The target was the epsilon subunit of DNA polymerase III.

Target sequence: MSSRNTITTSSTSTATTATGTWDKRPRAAFDLETTGRNSRAARIVTASVTVVDADGSVITEHEWLADPGIEIPAEASEVHGVTTERARLEGRPAAEVTRELASVLQGLFDDGIPVIAFNASYDFTVLAAESARYGIPQLNRFPVLDPYIMNKQVDRFRKGKRTLTALCEEYKVNLDNAHTSAADALATLRMLDAMAGKFPKLRMAAGQLHQLQVGWAASQAADFQTYLRKTKPAAVIEGEWPVLPPEDASKGDF

Starting minibinder: SPDEEWKRLAARAQYFLDKGRFKAAFKTLEKVRKAARTEEQIEHTNNQYDELKYLGGPKFEGR

Predicted structure:
Amino acid sequence: MSSRNTITTSSTSTATTATGTWDKRPRAAFDLETTGRNSRAARIVTASVTVVDADGSVITEHEWLADPGIEIPAEASEVHGVTTERARLEGRPAAEVTRELASVLQGLFDDGIPVIAFNASYDFTVLAAESARYGIPQLNRFPVLDPYIMNKQVDRFRKGKRTLTALCEEYKVNLDNAHTSAADALATLRMLDAMAGKFPKLRMAAGQLHQLQVGWAASQAADFQTYLRKTKPAAVIEGEWPVLPPEDASKGDF
Amino acid sequence: SPDEEWKRLAARAQYFLDKGRFKAAFKTLEKVRKAARTEEQIEHTNNQYDELKYLGGPKFEGR
């Protein structure tokens, strides 16, 4: 009885483990580097998904380099270091990368493993647009954890920038090889763990925290839109999270 | 006074943002941040950084 490899988790034992907080359970980090700031038009250049166990030890790593099929603007390549030439020579076809990435993430979501992404609506909207472009089914993006949304909520009067780099410095998280998808994904996960140590009210079931972030993201976007409209009356800041609606929904009106 | 210093620097940063001079806006915002002391000043300064990211494009996103 000491080495039973098959778990009879279809029984009552799984019900008693469902109450754990996200920080004491397996969790994954997801990050993209892309061609630009418009999440509906941007193409994937690199992707990373890193899965850690309950103790935070890395158990699975996935990395992709894609050929986005378009020129990578200089301002994007200056950020992540991937040139159009390198992506064309070394990258995999964008449809294949998008399909594999979506398959990995969907498997995690099906298993109830939360996916951590910094400013998650950007990355999930890029992936949603790429998926639609290649006829790949949309993810059921649940549960998602976004340290950017959380930090704005729990540390509202933070002095300084809320960039991944600045928050990693504050929470004493090492960010070697910054601006690669793999380094940024793992650092995001480590930084969220540290933030939950400082703000224990973030420790709850991942699904519950996901639902709270929907409301927090909407409120944060509305507040920033109000601020911008003092000088830019036509400014629109979209608050949908963890994914923005398709552009065709607004365009379909006319 | 210190509140007047923050106010002057915040106004200068806003001038650069409004003119699309994002490198100058960034440099000034670093001074605005150091001068900010009240919750209202900090929140306003953070909104100016968010505005810079919104206007400035990929090199200010997530950084």

All structures and effects on binding described here were computed by a structure prediction model, and none was measured in a laboratory.

The first step, p.Glu51Trp/p.Gly57Glu, gave a far poorer predicted binder. In the starting design, Glu51 on the binder's third helix lay against target Tyr227 and Leu228 and formed a salt bridge with Lys232, while loop residue Gly57 only grazed target Arg37. The variant could not be placed reliably, so its contacts offered no explanation. The lost charge pair, the bulky indole or a less flexible loop could each have mattered. The starting design remained the parent.

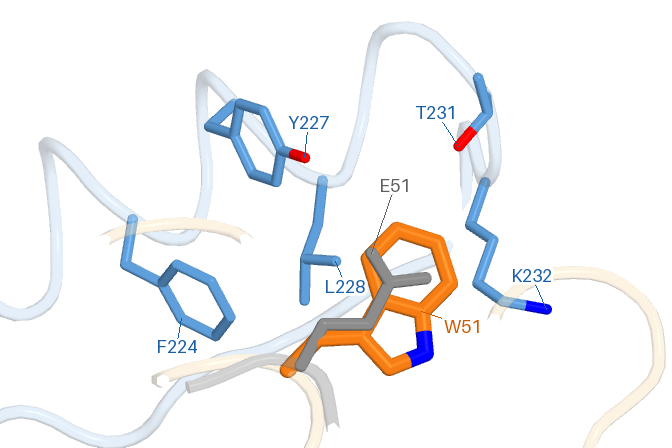
The p.Glu51Trp change, with the old side chain in gray, the new one in orange, and target residues including Tyr227, Leu228 and Lys232 in blue. These views use one predicted model apiece and draw its polar contacts as dashes; only those that persist from model to model count as bonds in the text.

Next, p.Leu55Tyr was predicted to destabilize the complex severely. Binder Leu55, late in the third helix, had rested against target Lys232. With tyrosine there was again no trustworthy pose, so a poor fit of the larger ring was only a guess. Leucine stayed.

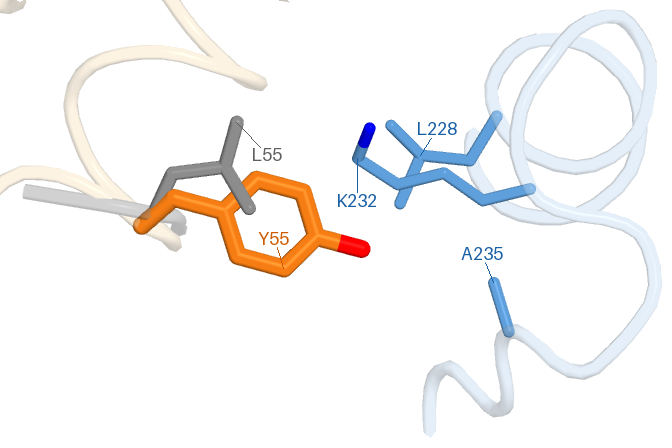
The p.Leu55Tyr variant laid onto the parent's pose, beside target Leu228, Lys232 and Ala235.

One residue earlier, p.Tyr54Leu was computed to be favorable. The binder's tyrosine had covered a hydrophobic patch of target Phe224, Leu228 and Ile237, of which leucine kept only Ile237. But new contacts appeared nearby: binder Lys53 met target Tyr148, binder Pro58 met target Tyr122, and binder Lys59 paired with target Asp31. The smaller side chain may have let the helix end and the following loop settle more closely. This variant became the parent.

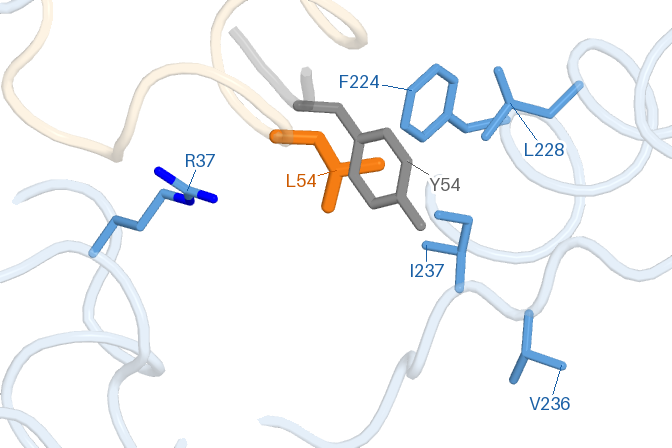
The p.Tyr54Leu change among target Phe224, Leu228 and Ile237.

With p.Phe26Asp/p.Glu39Ser, the design was a better predicted binder. On the binder's second helix, Phe26 had leaned on target Lys161, and aspartate turned that contact into a salt bridge. On the third helix, Ser39 touched target Phe157 as glutamate had. Binder Arg33 drew away from target Lys159 and Gly160, and binder Asn46 lost a hydrogen bond to the Gly160 backbone. The charge pair was a plausible cause, though this step could not separate the two changes. Both were carried forward.

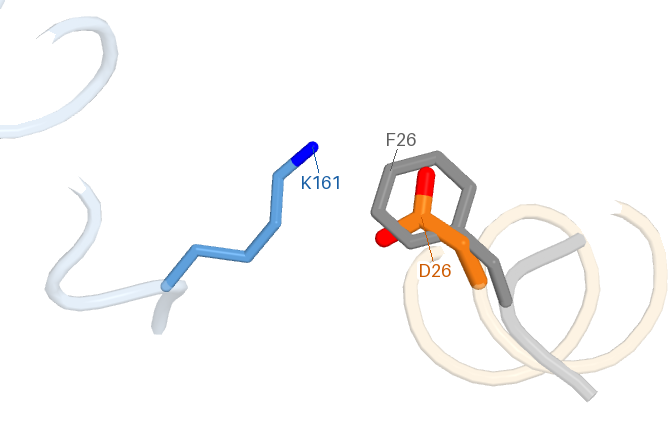
The p.Phe26Asp change beside target Lys161.

The pair p.Asp50Asn/p.Glu51Asp was predicted to be harmful. Binder Asp50 had made a salt bridge with target Lys152 and a hydrogen bond to Tyr148; neutral asparagine made neither, though it stayed against Phe224. At binder position 51, the shorter acid still reached target Lys232 and Leu228 but no longer Phe224. Binder Leu54 also left target Phe224 and Ile237. Either the missing charge or the shorter reach might have loosened this stretch, and neither change was kept.

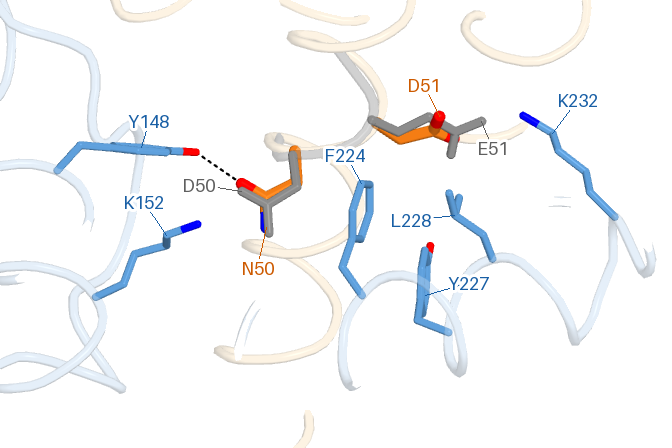
The p.Asp50Asn/p.Glu51Asp changes with target Tyr148, Lys152, Phe224, Leu228 and Lys232.

Then came p.Asp26Phe, which was computed to be strongly unfavorable. The restored ring hardly reached target Lys161 and the salt bridge was gone, although binder Arg33 returned to target Gly160. Because Ser39 stayed in place, this step isolated binder position 26 and pointed to aspartate as the source of the earlier gain. A carboxylate can complement the lysine's positive charge far better than a phenyl ring, and the parent kept Asp26.

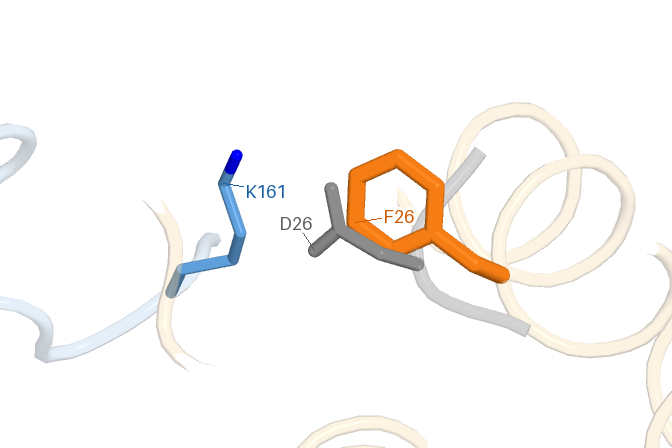
The p.Asp26Phe change beside target Lys161.

The change p.Gln48Met was predicted to be harmless, but no help. Glutamine and methionine on the binder's third helix both merely brushed target Tyr227, suggesting a position too peripheral for added hydrophobicity to count. The parent was unchanged.

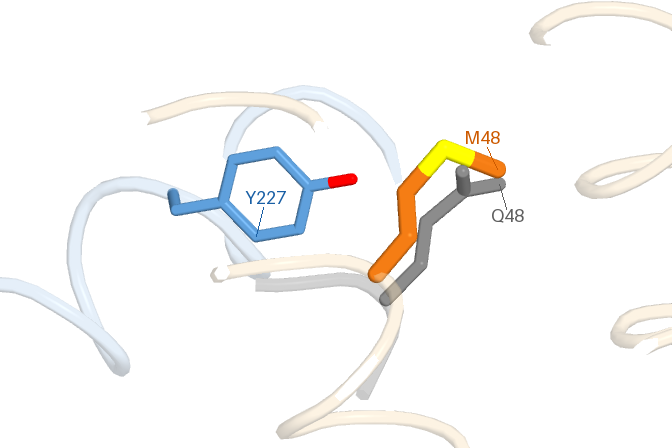
The p.Gln48Met change near target Tyr227.

The next step, p.Leu55Phe, made a poorer predicted binder. In this parent, the backbone of Leu55 was hydrogen bonded to target Arg37. Phenylalanine gave up that bond and lay against target Lys232. The binder's tail gained contacts with target Glu75, Arg37 and Asp31, but binder Glu51, Lys53 and Leu54 lost target Phe224, Tyr148 and Ile237, respectively. Together with the tyrosine result, this suggested that an aromatic ring here disturbed the seating of the helix. Leucine was retained.

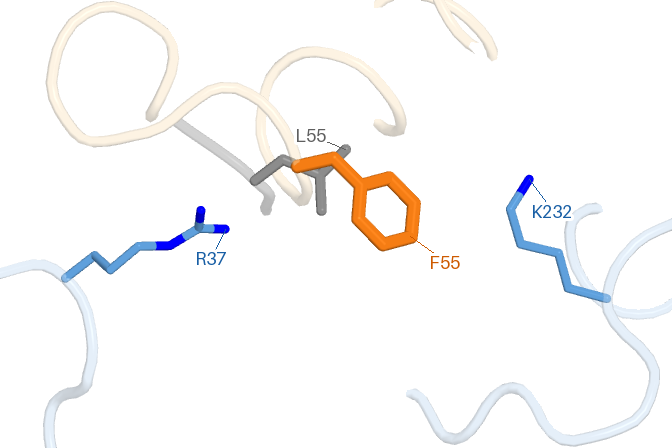
The p.Leu55Phe change with target Arg37 and Lys232.

In the binder's tail, p.Phe60Tyr/p.Arg63Asp was computed to be neutral. Either ring at position 60 only skimmed target Thr163. Arg63 had touched target Val79 and His179 and paired with Asp184, whereas aspartate just grazed target Lys161. Binder Lys59 picked up target Tyr122. The arginine's contacts appeared dispensable or compensated, and the pair was set aside.

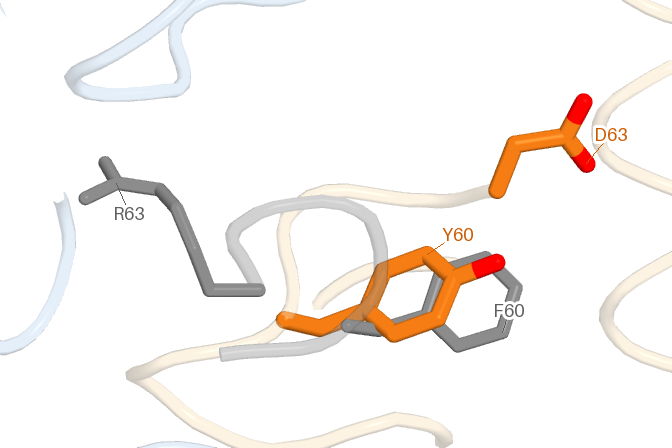
The p.Phe60Tyr/p.Arg63Asp changes, with the parent laid onto the new pose and no target residue close enough to draw.

On its own, p.Arg63Lys gave neither a better nor a poorer predicted binder. Lysine preserved the charge yet held no consistent contact with the target, so the arginine's salt bridge to target Asp184 seemed to contribute little. The change was not adopted.

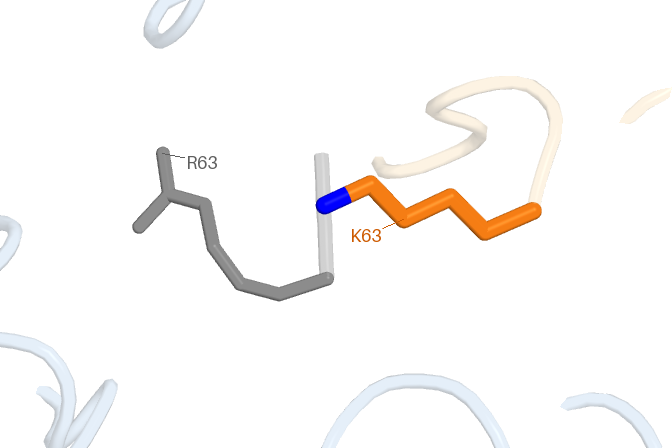
The p.Arg63Lys change, with the parent laid onto the new pose and no target residue in range.

At the same position, p.Arg63His was predicted to be harmless, without any gain. Histidine also found no lasting partner on the target. Chain ends are often mobile, which could explain why such different residues were tolerated here. Arg63 stayed.

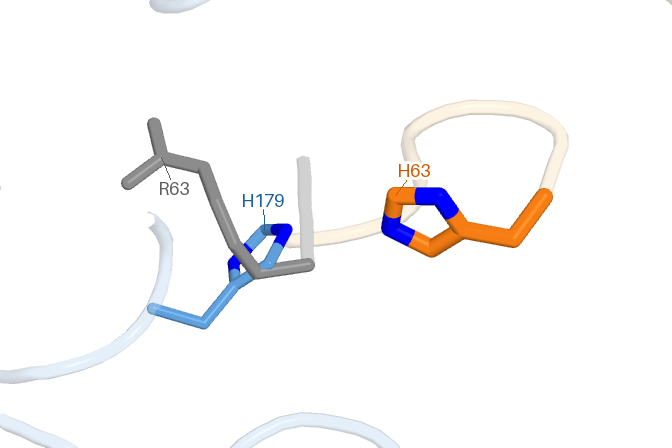
The p.Arg63His change near target His179, with the parent laid onto the new pose.

The combination p.Glu43Val/p.Lys59Gly was predicted neither to stabilize nor to destabilize the complex. Valine on the binder's third helix kept the contact with target Phe157 but lost the salt bridge to Arg156. Glycine in the tail gave up target Asp31 and the Leu32 backbone, and only brushed Val79. Binder Arg63 took over the pairing with Asp31 and binder Arg33 regained target Lys159 and Gly160, while binder Leu54 and Pro58 lost packing. These shifts may have balanced out, though the contacts did not clearly explain the result. The parent stood.

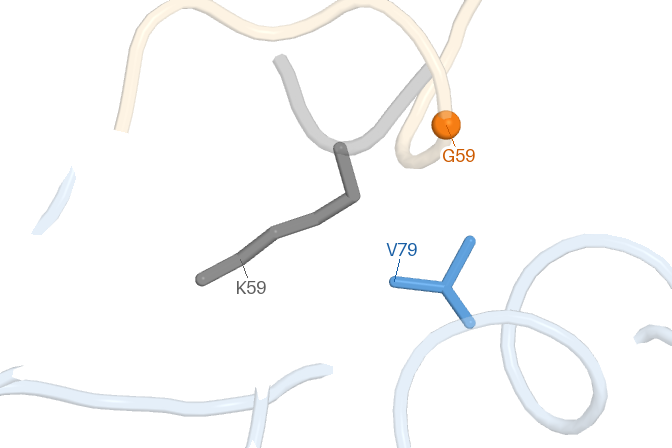
The p.Lys59Gly change near target Val79, with the parent laid onto the new pose.

With p.Pro58Ile, the computed effect was neutral. The binder's proline had sat against target Arg37 and Tyr122, while isoleucine spread over Gly36, Arg37, Ala76 and Val79. Meanwhile, binder Leu55 lost its hydrogen bond to target Arg37, and binder Lys59 lost target Asp31 and Leu32. Broader packing was apparently traded for polar contacts, and proline remained.

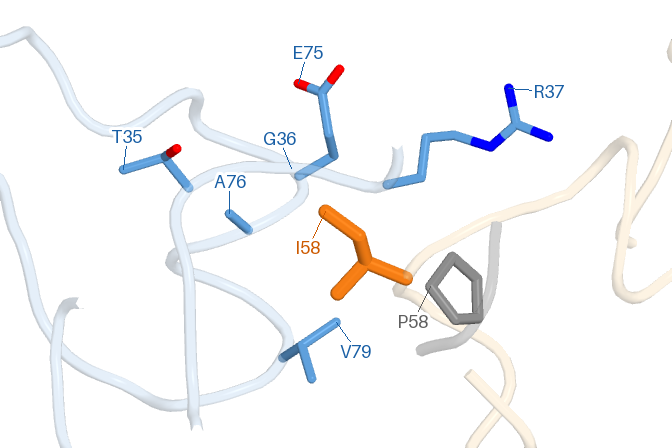
The p.Pro58Ile change among target Gly36, Arg37, Ala76 and Val79, with the parent laid onto the new pose.

Back on the third helix, p.Lys53Arg made an equivalent predicted binder. Both long, basic side chains lay against target Tyr148, but arginine lacked the lysine's hydrogen bond to target Asn119. Binder Arg33 again closed on target Lys159 and Gly160. The hydrogen bond did not appear essential, and the parent kept lysine.

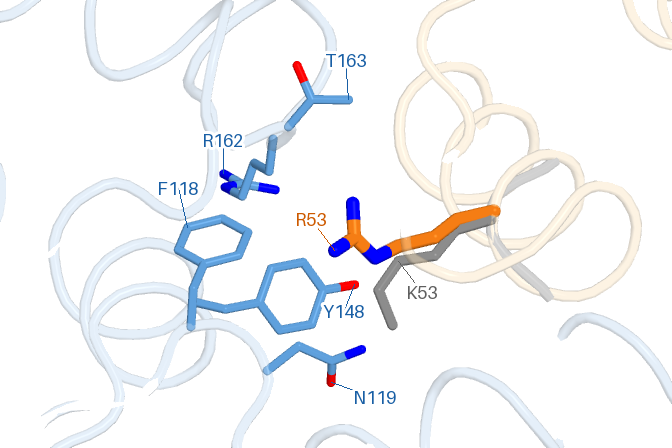
The p.Lys53Arg change with target Asn119, Tyr148 and Arg162.

The change p.Ser39Asp was predicted to be harmless, with no benefit. Aspartate touched target Phe157 as serine had, and binder Arg33 moved onto target Lys159 and Gly160. This position at the start of the binder's third helix seemed indifferent to a negative charge. Serine stayed.

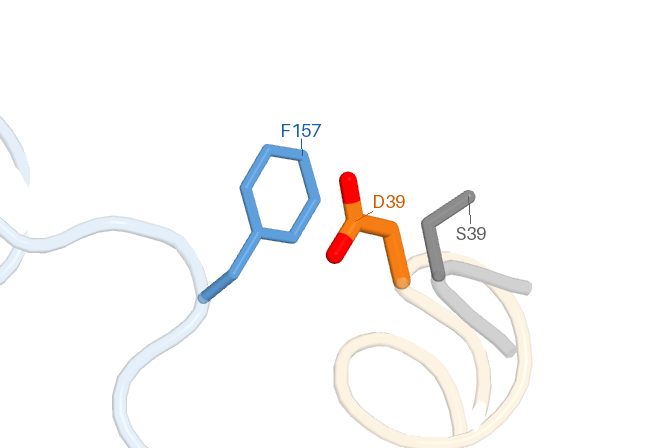
The p.Ser39Asp change beside target Phe157.

On the second helix, p.Arg33Ala was predicted to stabilize the complex. In the parent, Arg33 had only grazed target Lys159 and Gly160, whereas Ala33 formed a hydrogen bond to Lys159 through its own backbone. That target loop was rich in lysine and arginine, so removing a long, positive side chain probably eased repulsion and let the helix approach. The change was kept.

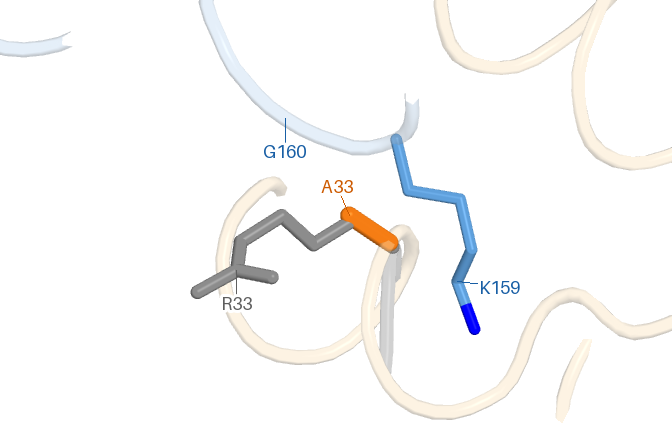
The p.Arg33Ala change beside target Lys159 and Gly160.

The best design overall therefore carried p.Phe26Asp/p.Arg33Ala/p.Glu39Ser/p.Tyr54Leu. It was a far better predicted binder than the start, and its interface was modelled with confidence.

Final sequence: SPDEEWKRLAARAQYFLDKGRFKAADKTLEKVAKAARTSEQIEHTNNQYDELKLLGGPKFEGR

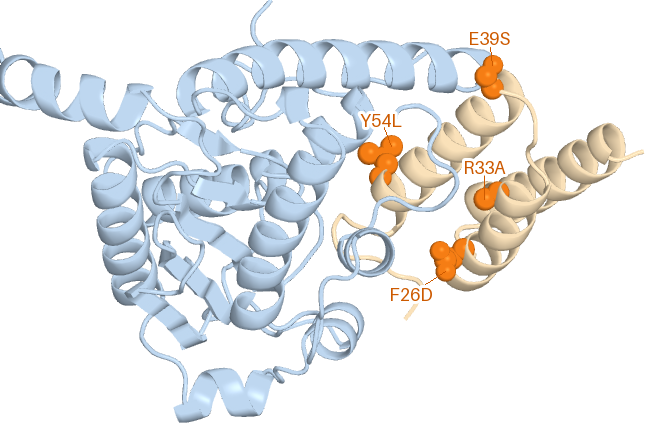
The whole final complex, with the target in pale blue, the binder in pale orange, and side chains that differ from the start as orange spheres.

Above all, the predictions favored a binder that complemented the target's basic loop from Arg156 to Arg162. That meant an acid at binder position 26, which joined Glu30 in pairing with target Lys161, and a small, uncharged residue at position 33. Binder Ala36, Ile42, Asn46 and Tyr49 also held this loop, though they were never varied.

Along the third helix, the predictions favored keeping Asp50 and Glu51, facing target Lys152 and Lys232, although neither was tested alone. They preferred leucine to tyrosine at position 54, against target Phe224 and Ile237, and leucine to either tyrosine or phenylalanine at 55. Binder positions 39, 43, 48 and 53 and tail positions 58 to 60 and 63 tolerated the changes tried, without gain. What the predictions advised against was aromatic bulk at 26, 54 or 55, a long positive side chain at 33, altering the acids at 50 and 51 together, and combining tryptophan at 51 with glutamate at 57.